Q: The target is a translation elongation factor-like protein from unclassified Candidatus Altiarchaeales: MVEKQKVGEVFTYFAKPCVAGIKVTDGFLEIGDKILIRGHTTNFEQFIESMQIEHKPIQRAEAGQSIGVKVRERVRPHDVVYKIQANG

The starting binder is a nanobody, numbered sequentially along its chain: EVQLVESGGGLVQPGGSLTLSCAASGFTGSPILLAWYRQAPGKKRELVAGVIVSGKTMYMDSVKGRFTISRDNAKNSVYLQMNSLRAEDTAVYYCAARDLLGGRWGRTYWGQGTLVTVSS

Predicted starting complex, target first:
Amino acid sequence: MVEKQKVGEVFTYFAKPCVAGIKVTDGFLEIGDKILIRGHTTNFEQFIESMQIEHKPIQRAEAGQSIGVKVRERVRPHDVVYKIQANG
Amino acid sequence: EVQLVESGGGLVQPGGSLTLSCAASGFTGSPILLAWYRQAPGKKRELVAGVIVSGKTMYMDSVKGRFTISRDNAKNSVYLQMNSLRAEDTAVYYCAARDLLGGRWGRTYWGQGTLVTVSS
Repeated sequence: MVEKQKVGEVFTYFAKPCVAGIKVTDGFLEIGDKILIRGHTTNFEQFIESMQIEHKPIQRAEAGQSIGVKVRERVRPHDVVYKIQANG
Repeated sequence: EVQLVESGGGLVQPGGSLTLSCAASGFTGSPILLAWYRQAPGKKRELVAGVIVSGKTMYMDSVKGRFTISRDNAKNSVYLQMNSLRAEDTAVYYCAARDLLGGRWGRTYWGQGTLVTVSS
């Protein structure tokens, strides 16, 4: 079974570097997690290969933090970020 | 200095198998991520498989069940066992290592690449 957990929400997007600004609202995110970003015009999955906070690379982000994540497709503010877990 | 040396590429028929190897040297600790990427002509380099320092693995959907990534911390090596190879797996395969040093995204080190050709 595949389960998904809402972990955050996109608040901005930087097109040139292809970076999503994500506010982590629940749980945590870490390098290696598979995420789904979904909204009106957005529906794709990817692994987190890199994250940063305040211009420094990080391995793990906790609820309450706002982070940058390189993304393979454009995202929009208010798109929801889910962590995908196989059989949770 | 960090160096990544790939080996194991070659020509193989569809349905065949290959094992790619990558020897990493020059790290002062374990990289946060060891991974294989591939790039076919005219396409973007894409993640094939990765293993993070915790041991958690990642696989692109099209190779899941056919490829297995593993690491040997004693040898500072990472391996990609590729089974049930298909023509669309033809690409140059690159070993990559990432640490959390350097700029805002950390530093990624790349090998020179090893060619895998799958043809009948």

A: Every structure and binding outcome here is a prediction from a modeled interface, not a measurement.

Q: Does swapping R to P at position 104 and W to F at 105, both in the binder's CDR3, strengthen binding?

A: Yes, it strengthens predicted binding, and this mutant becomes the running best. P104 gives up arginine's hydrogen bond to target H55 but still rests against Q52 and H55. F105 covers the same target patch as tryptophan: V19, S50, M51, Q52, G68, V69 and K70. A single ring seems enough for that surface, though neither swap can be credited alone.

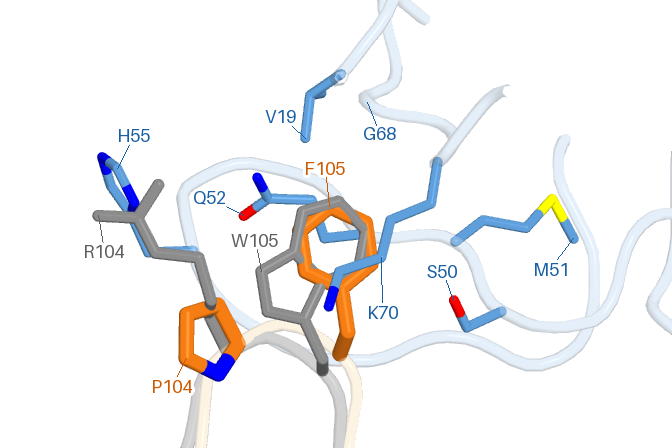
R to P at 104 and W to F at 105, with old side chains gray, new ones orange, and target residues including V19, Q52, H55 and K70 blue. Each close-up shows one of several predicted models, with close polar atoms joined by dashes; some don't hold up in repeat predictions, and the text doesn't count them.

Q: Is F to E at position 105 harmful or helpful to the complex?

A: Harmful, by prediction, so F105 stays. Glutamate forms a salt bridge with target K70 but loses the ring's broad packing. One charge pair apparently cannot replace that coverage.

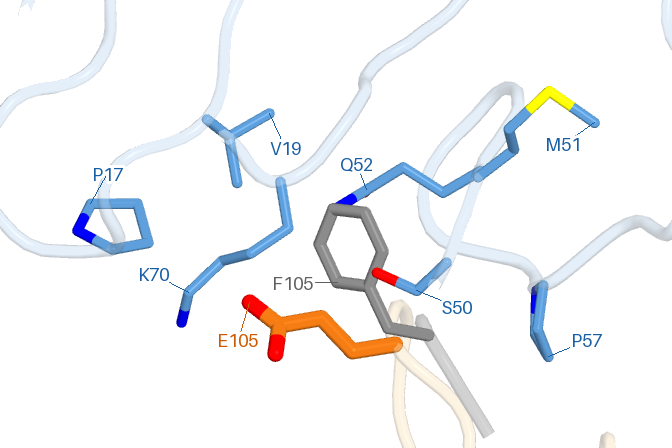
F to E at 105, with target V19, S50, Q52 and K70.

Q: Any binding benefit from K to N at position 56 in CDR2, with L to V at 100 in CDR3?

A: None. The pair is a large predicted liability and is dropped. Binder K56 forms a salt bridge with target D33, and L100 lies against target P57. The mutant has no reliable placement, so its contacts are unknown. Losing the charge or shortening the leucine could each be costly.

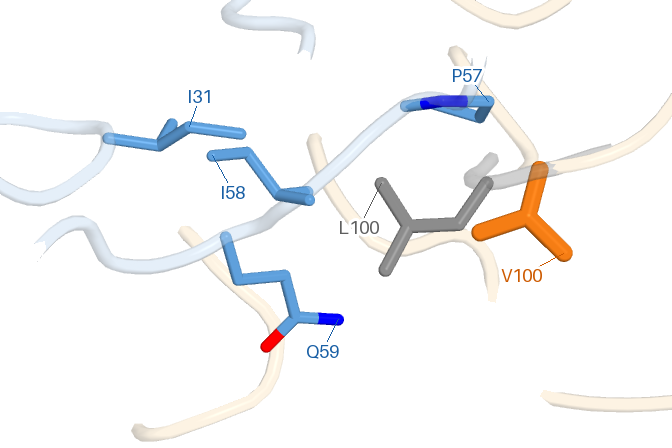
L to V at 100, with target I31, P57, I58 and Q59.

Q: Does M to W at position 58 in CDR2, with L to I at 100, tighten binding?

A: No, predicted binding gets much weaker, and the running best stands. Binder M58 fits against target G32 and F47, while L100 meets target P57. With the swaps, the docking is uncertain. Tryptophan may be too bulky to replace flexible methionine, or isoleucine may branch too near the backbone.

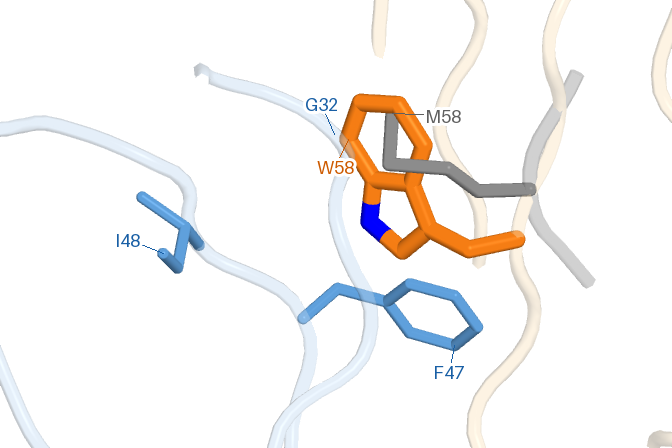
M to W at 58, with target G32, F47 and I48.

Q: Is I to Y at position 52 in CDR2, with F to R at 105, helpful or harmful?

A: Very harmful in the model, so neither is kept. Binder I52 only grazes target I31, whereas F105 covers the patch around target V19 and K70. No trustworthy arrangement emerges for the mutant. Arginine would bring positive charge near that lysine, and tyrosine adds bulk, but their effects cannot be separated.

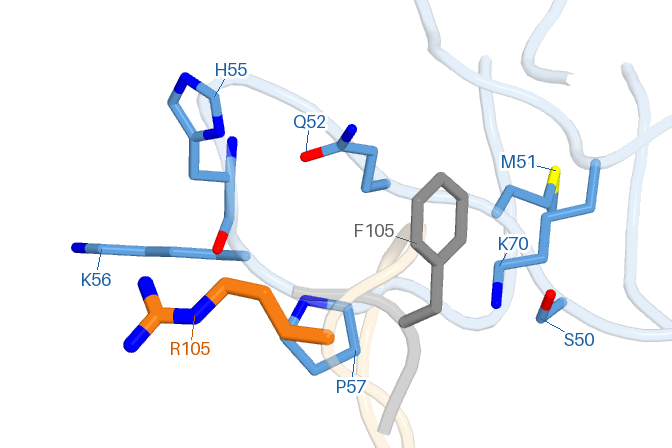
F to R at 105, laid onto the earlier design's pose, with target S50, Q52, H55 and K70.

Q: Any benefit from I to T at position 32 in CDR1 and R to T at 98 in CDR3?

A: None. They are a predicted liability and are set aside. Binder I32 leans on target Q59, which threonine hardly reaches. R98 hydrogen-bonds to the backbone of target E49 and lies against S50, while T98 makes no lasting contact. Both positions seem to lose useful reach.

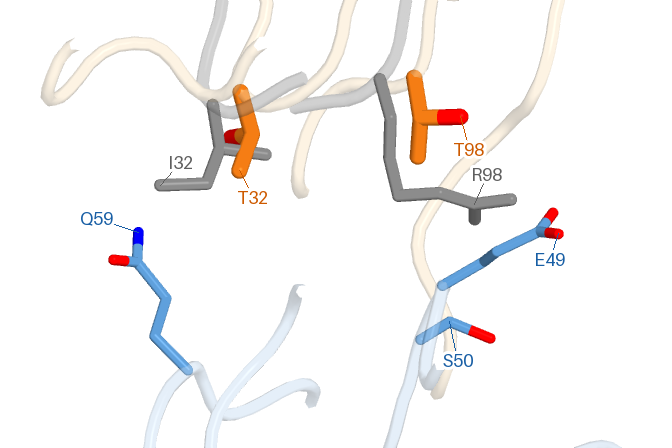
I to T at 32 and R to T at 98, with target E49, S50 and Q59.

Q: Does I to P at position 32, with F back to W at 105, strengthen binding?

A: No, predicted binding gets weaker, and the running best is unchanged. The mutant's placement is too uncertain to say whether contact with target Q59 or the V19 patch survives. Tryptophan fits that patch in the starting design, so proline, which constrains the backbone, is the likelier problem.

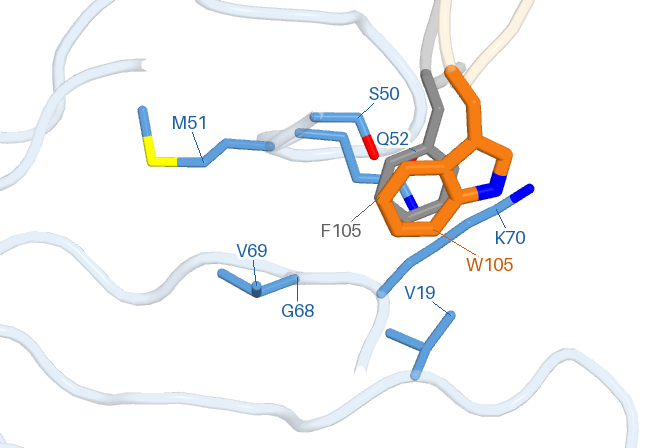
F to W at 105, with target V19, S50 to Q52, and G68 to K70.

Q: Is I to T at position 52 harmful or helpful?

A: Helpful, the model predicts, and T52 joins the running best. Where isoleucine only brushes target I31, threonine settles against it, and binder L33 gains contact with target E49. The smaller side chain may let this part of the binder sit closer.

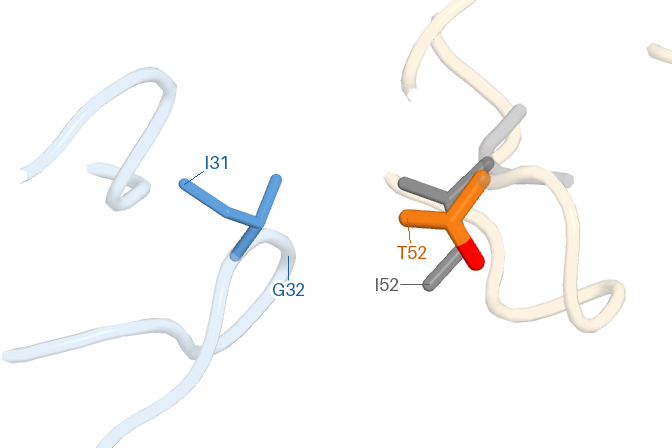
I to T at 52, with target I31 and G32.

Q: Any binding benefit from G to L at position 29 and I to V at 32, both in CDR1?

A: None. They are a large predicted liability and are discarded. Binder G29 has no steady partner on the target, and I32 meets target Q59. The mutant cannot be placed with confidence, so contacts do not explain the loss. Glycine may permit a loop shape that leucine disfavors.

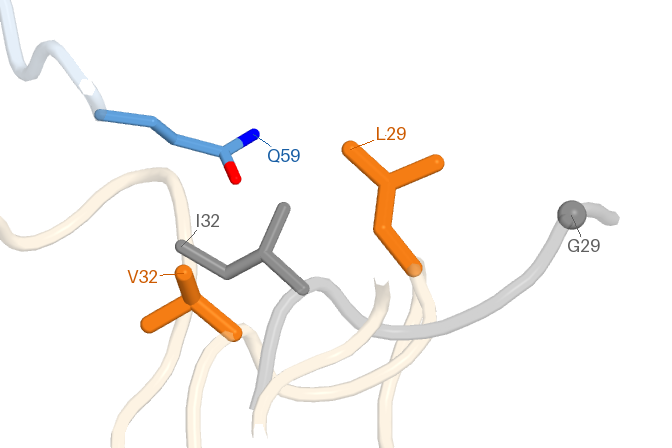
G to L at 29 and I to V at 32, with target Q59.

Q: Does L to M at position 34 in CDR1 strengthen binding?

A: No, predicted binding stays about the same, and L34 remains. Neither side chain consistently touches the target, and exchanging similar hydrophobic residues there appears to matter little.

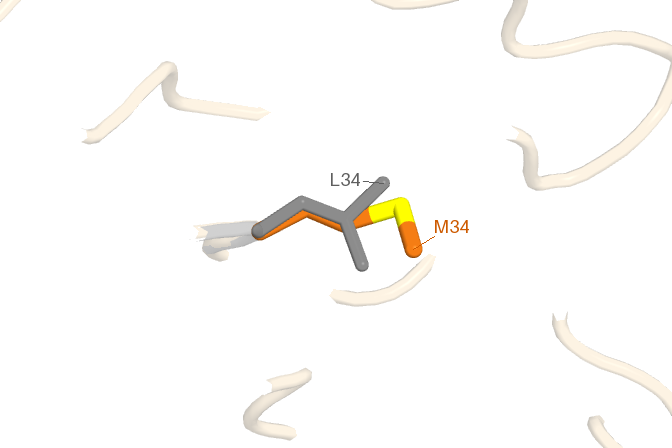
L to M at 34, with no target residue close enough to draw.

Q: Does I to V at position 32, with R to N at 98, harm or help the complex?

A: It is predicted to harm it, so the pair is not carried forward. V32 keeps the contact with target Q59, but N98 loses both the hydrogen bond to target E49's backbone and the packing against S50. That points toward position 98: asparagine can donate hydrogen bonds, but is probably too short to deliver this one.

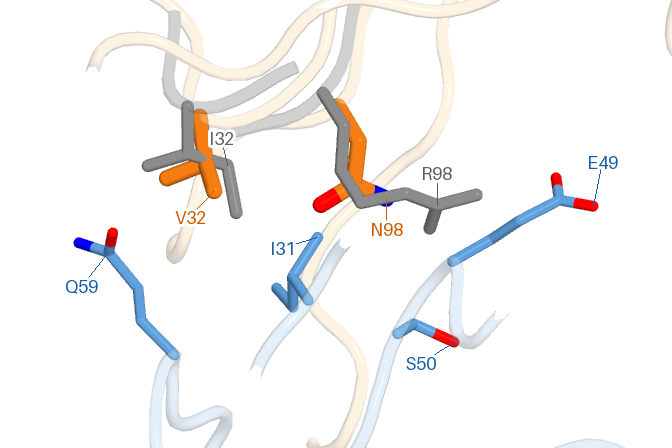
I to V at 32 and R to N at 98, with target I31, E49, S50 and Q59.

Q: Any benefit from I to V at position 32 with T to V at 108 in CDR3?

A: Yes, a predicted benefit, and both enter the running best. V32 touches target I31 as well as Q59, although binder L100 loses a contact with Q59. Position 108 has no steady target contact before or after. Neither swap is isolated, but valine looks acceptable at 32, which casts more suspicion on its earlier partners, L29 and N98.

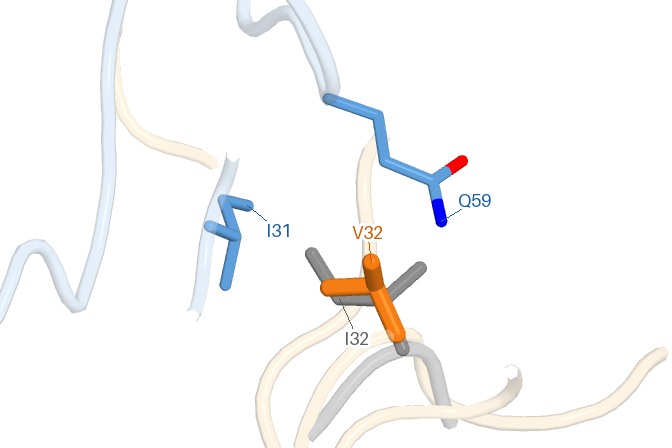
I to V at 32, with target I31 and Q59.

Q: Does L to A at position 33 in CDR1, with F to H at 105, improve binding?

A: No, modeled binding gets far weaker, and both are dropped. Alanine loses leucine's contact with target E49, though binder R98 now presses against that residue. H105 merely skims target V19, S50, Q52, P57 and K70. Its smaller, more polar ring seems a poor substitute for phenylalanine's close fit, but the alanine may share the blame.

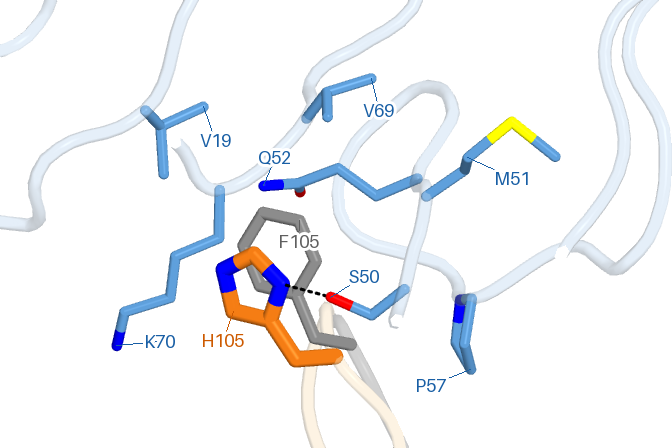
F to H at 105, with target V19, S50, Q52, P57 and K70.

Q: Is Y to I at position 59 in CDR2, with R to E at 98, harmful or helpful?

A: Harmful, as computed, and the running best holds. Either residue at binder position 59 makes only glancing contact with target F47. E98 loses the backbone hydrogen bond and just brushes target I31, E49 and S50. Nearby, binder Y37 and L47 gain packing against target E49 while L33 loses it, and P104 slips off target Q52. Charge reversal is the likelier cause, since glutamate cannot replace arginine as a donor and sits near the acidic E49.

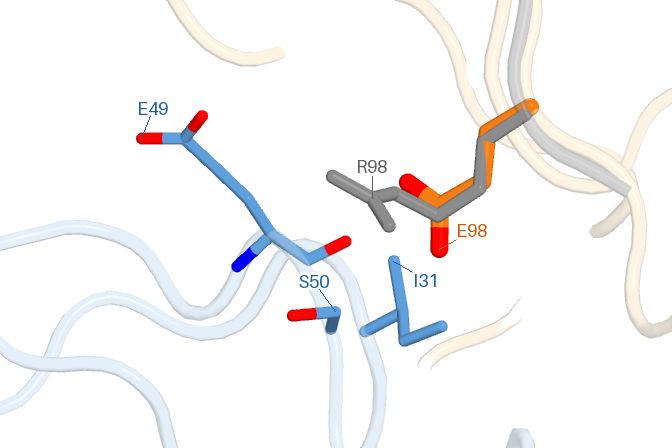
R to E at 98, with target I31, E49 and S50.

Q: Any binding benefit from F to L at position 105?

A: None. It is a large predicted liability, so F105 is retained. Leucine keeps target S50, Q52 and K70 but loses V19, M51, G68 and V69, and binder L100 regaining target Q59 does not make up for it. As a lone swap, this suggests that hydrophobicity is not enough: the patch seems to need a broad, flat ring.

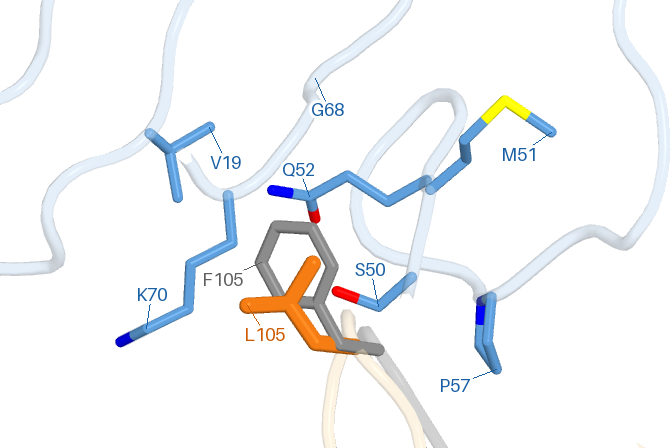
F to L at 105, with target V19, S50, M51, Q52, G68 and K70.

Q: Does G to S at position 103 in CDR3, with F to W at 105, strengthen binding?

A: No, predicted binding stays about the same, and neither is adopted. Serine, like glycine, scarcely meets target H55 and P57, while tryptophan covers the same patch as phenylalanine. Binder L47 and L100 gain contact with target E49 and I58 respectively, and P104 loses target Q52. Either large aromatic seems to serve, which supports proline as the trouble when P32 accompanies W105.

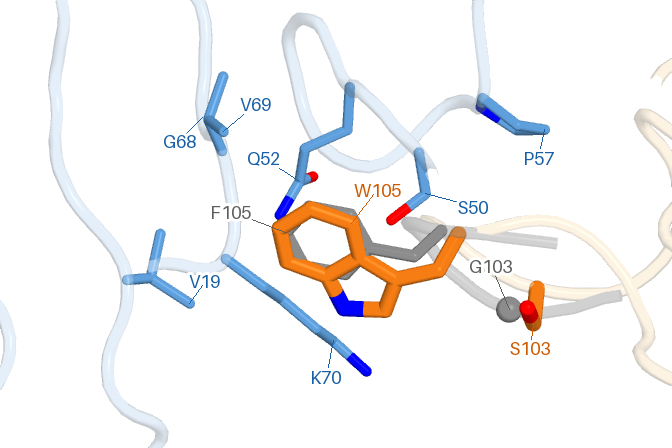
G to S at 103 and F to W at 105, with target V19, Q52, P57 and K70.

Q: Is D to T at position 99, with R to D at 107, both in CDR3, harmful or helpful?

A: Helpful, by prediction, and this mutant becomes the running best. Neither position holds a steady target contact before or after, so direct contacts do not explain the gain. Elsewhere, binder framework residues Y37 and L47 close against target E49, and L100 reaches target I58. The swaps may adjust how the loop sits, though their separate roles are unknown.

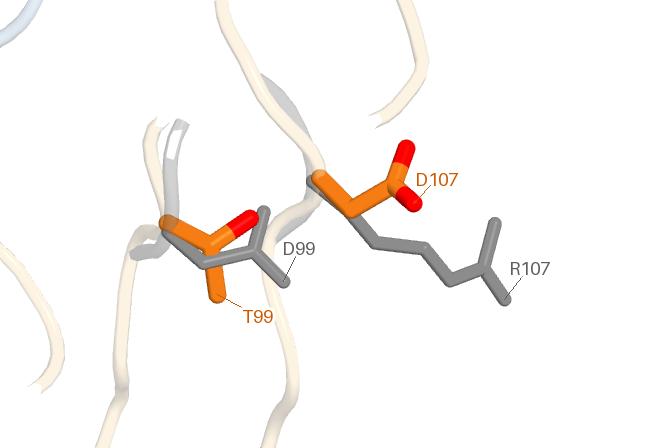
D to T at 99 and R to D at 107, with no target residue close enough to draw.

Q: Which design is best overall?

A: That last mutant, with a confidently modeled interface and far better predicted binding than the start. It carries V32, T52, T99, P104, F105, D107 and V108: EVQLVESGGGLVQPGGSLTLSCAASGFTGSPVLLAWYRQAPGKKRELVAGVTVSGKTMYMDSVKGRFTISRDNAKNSVYLQMNSLRAEDTAVYYCAARTLLGGPFGDVYWGQGTLVTVSS

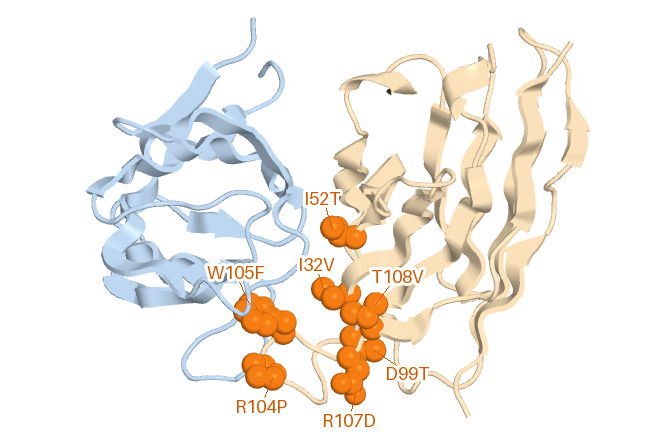
The whole final complex, with the target pale blue, the binder pale orange, and side chains that differ from the start as orange spheres.

Q: What does this target want from a binder?

A: The predictions most clearly favor a large aromatic, F or W, at binder position 105, spanning target V19, S50 to Q52, and G68 to K70. They also favor arginine at 98, reaching the backbone of target E49, though its replacements all come with a second swap. Compact side chains, V32 and T52, suit the surface around target I31.

Around these, the favored design keeps binder L33, Y37 and L47 against target E49, M58 against target G32 and F47, L100 along target P57 to Q59, and P104 beside target H55. Complementary charges complete the interface: binder K56 pairs with target E30 and D33, and binder D61 with target K34.

The predictions argue against leucine or glutamate at 105. Less certainly, because the evidence comes from paired swaps, they disfavor histidine or arginine there, short or acidic residues at 98, proline or threonine at 32, leucine at 29, alanine at 33, bulky rings at 52 or 58, valine or isoleucine at 100, and losing the positive charge at 56.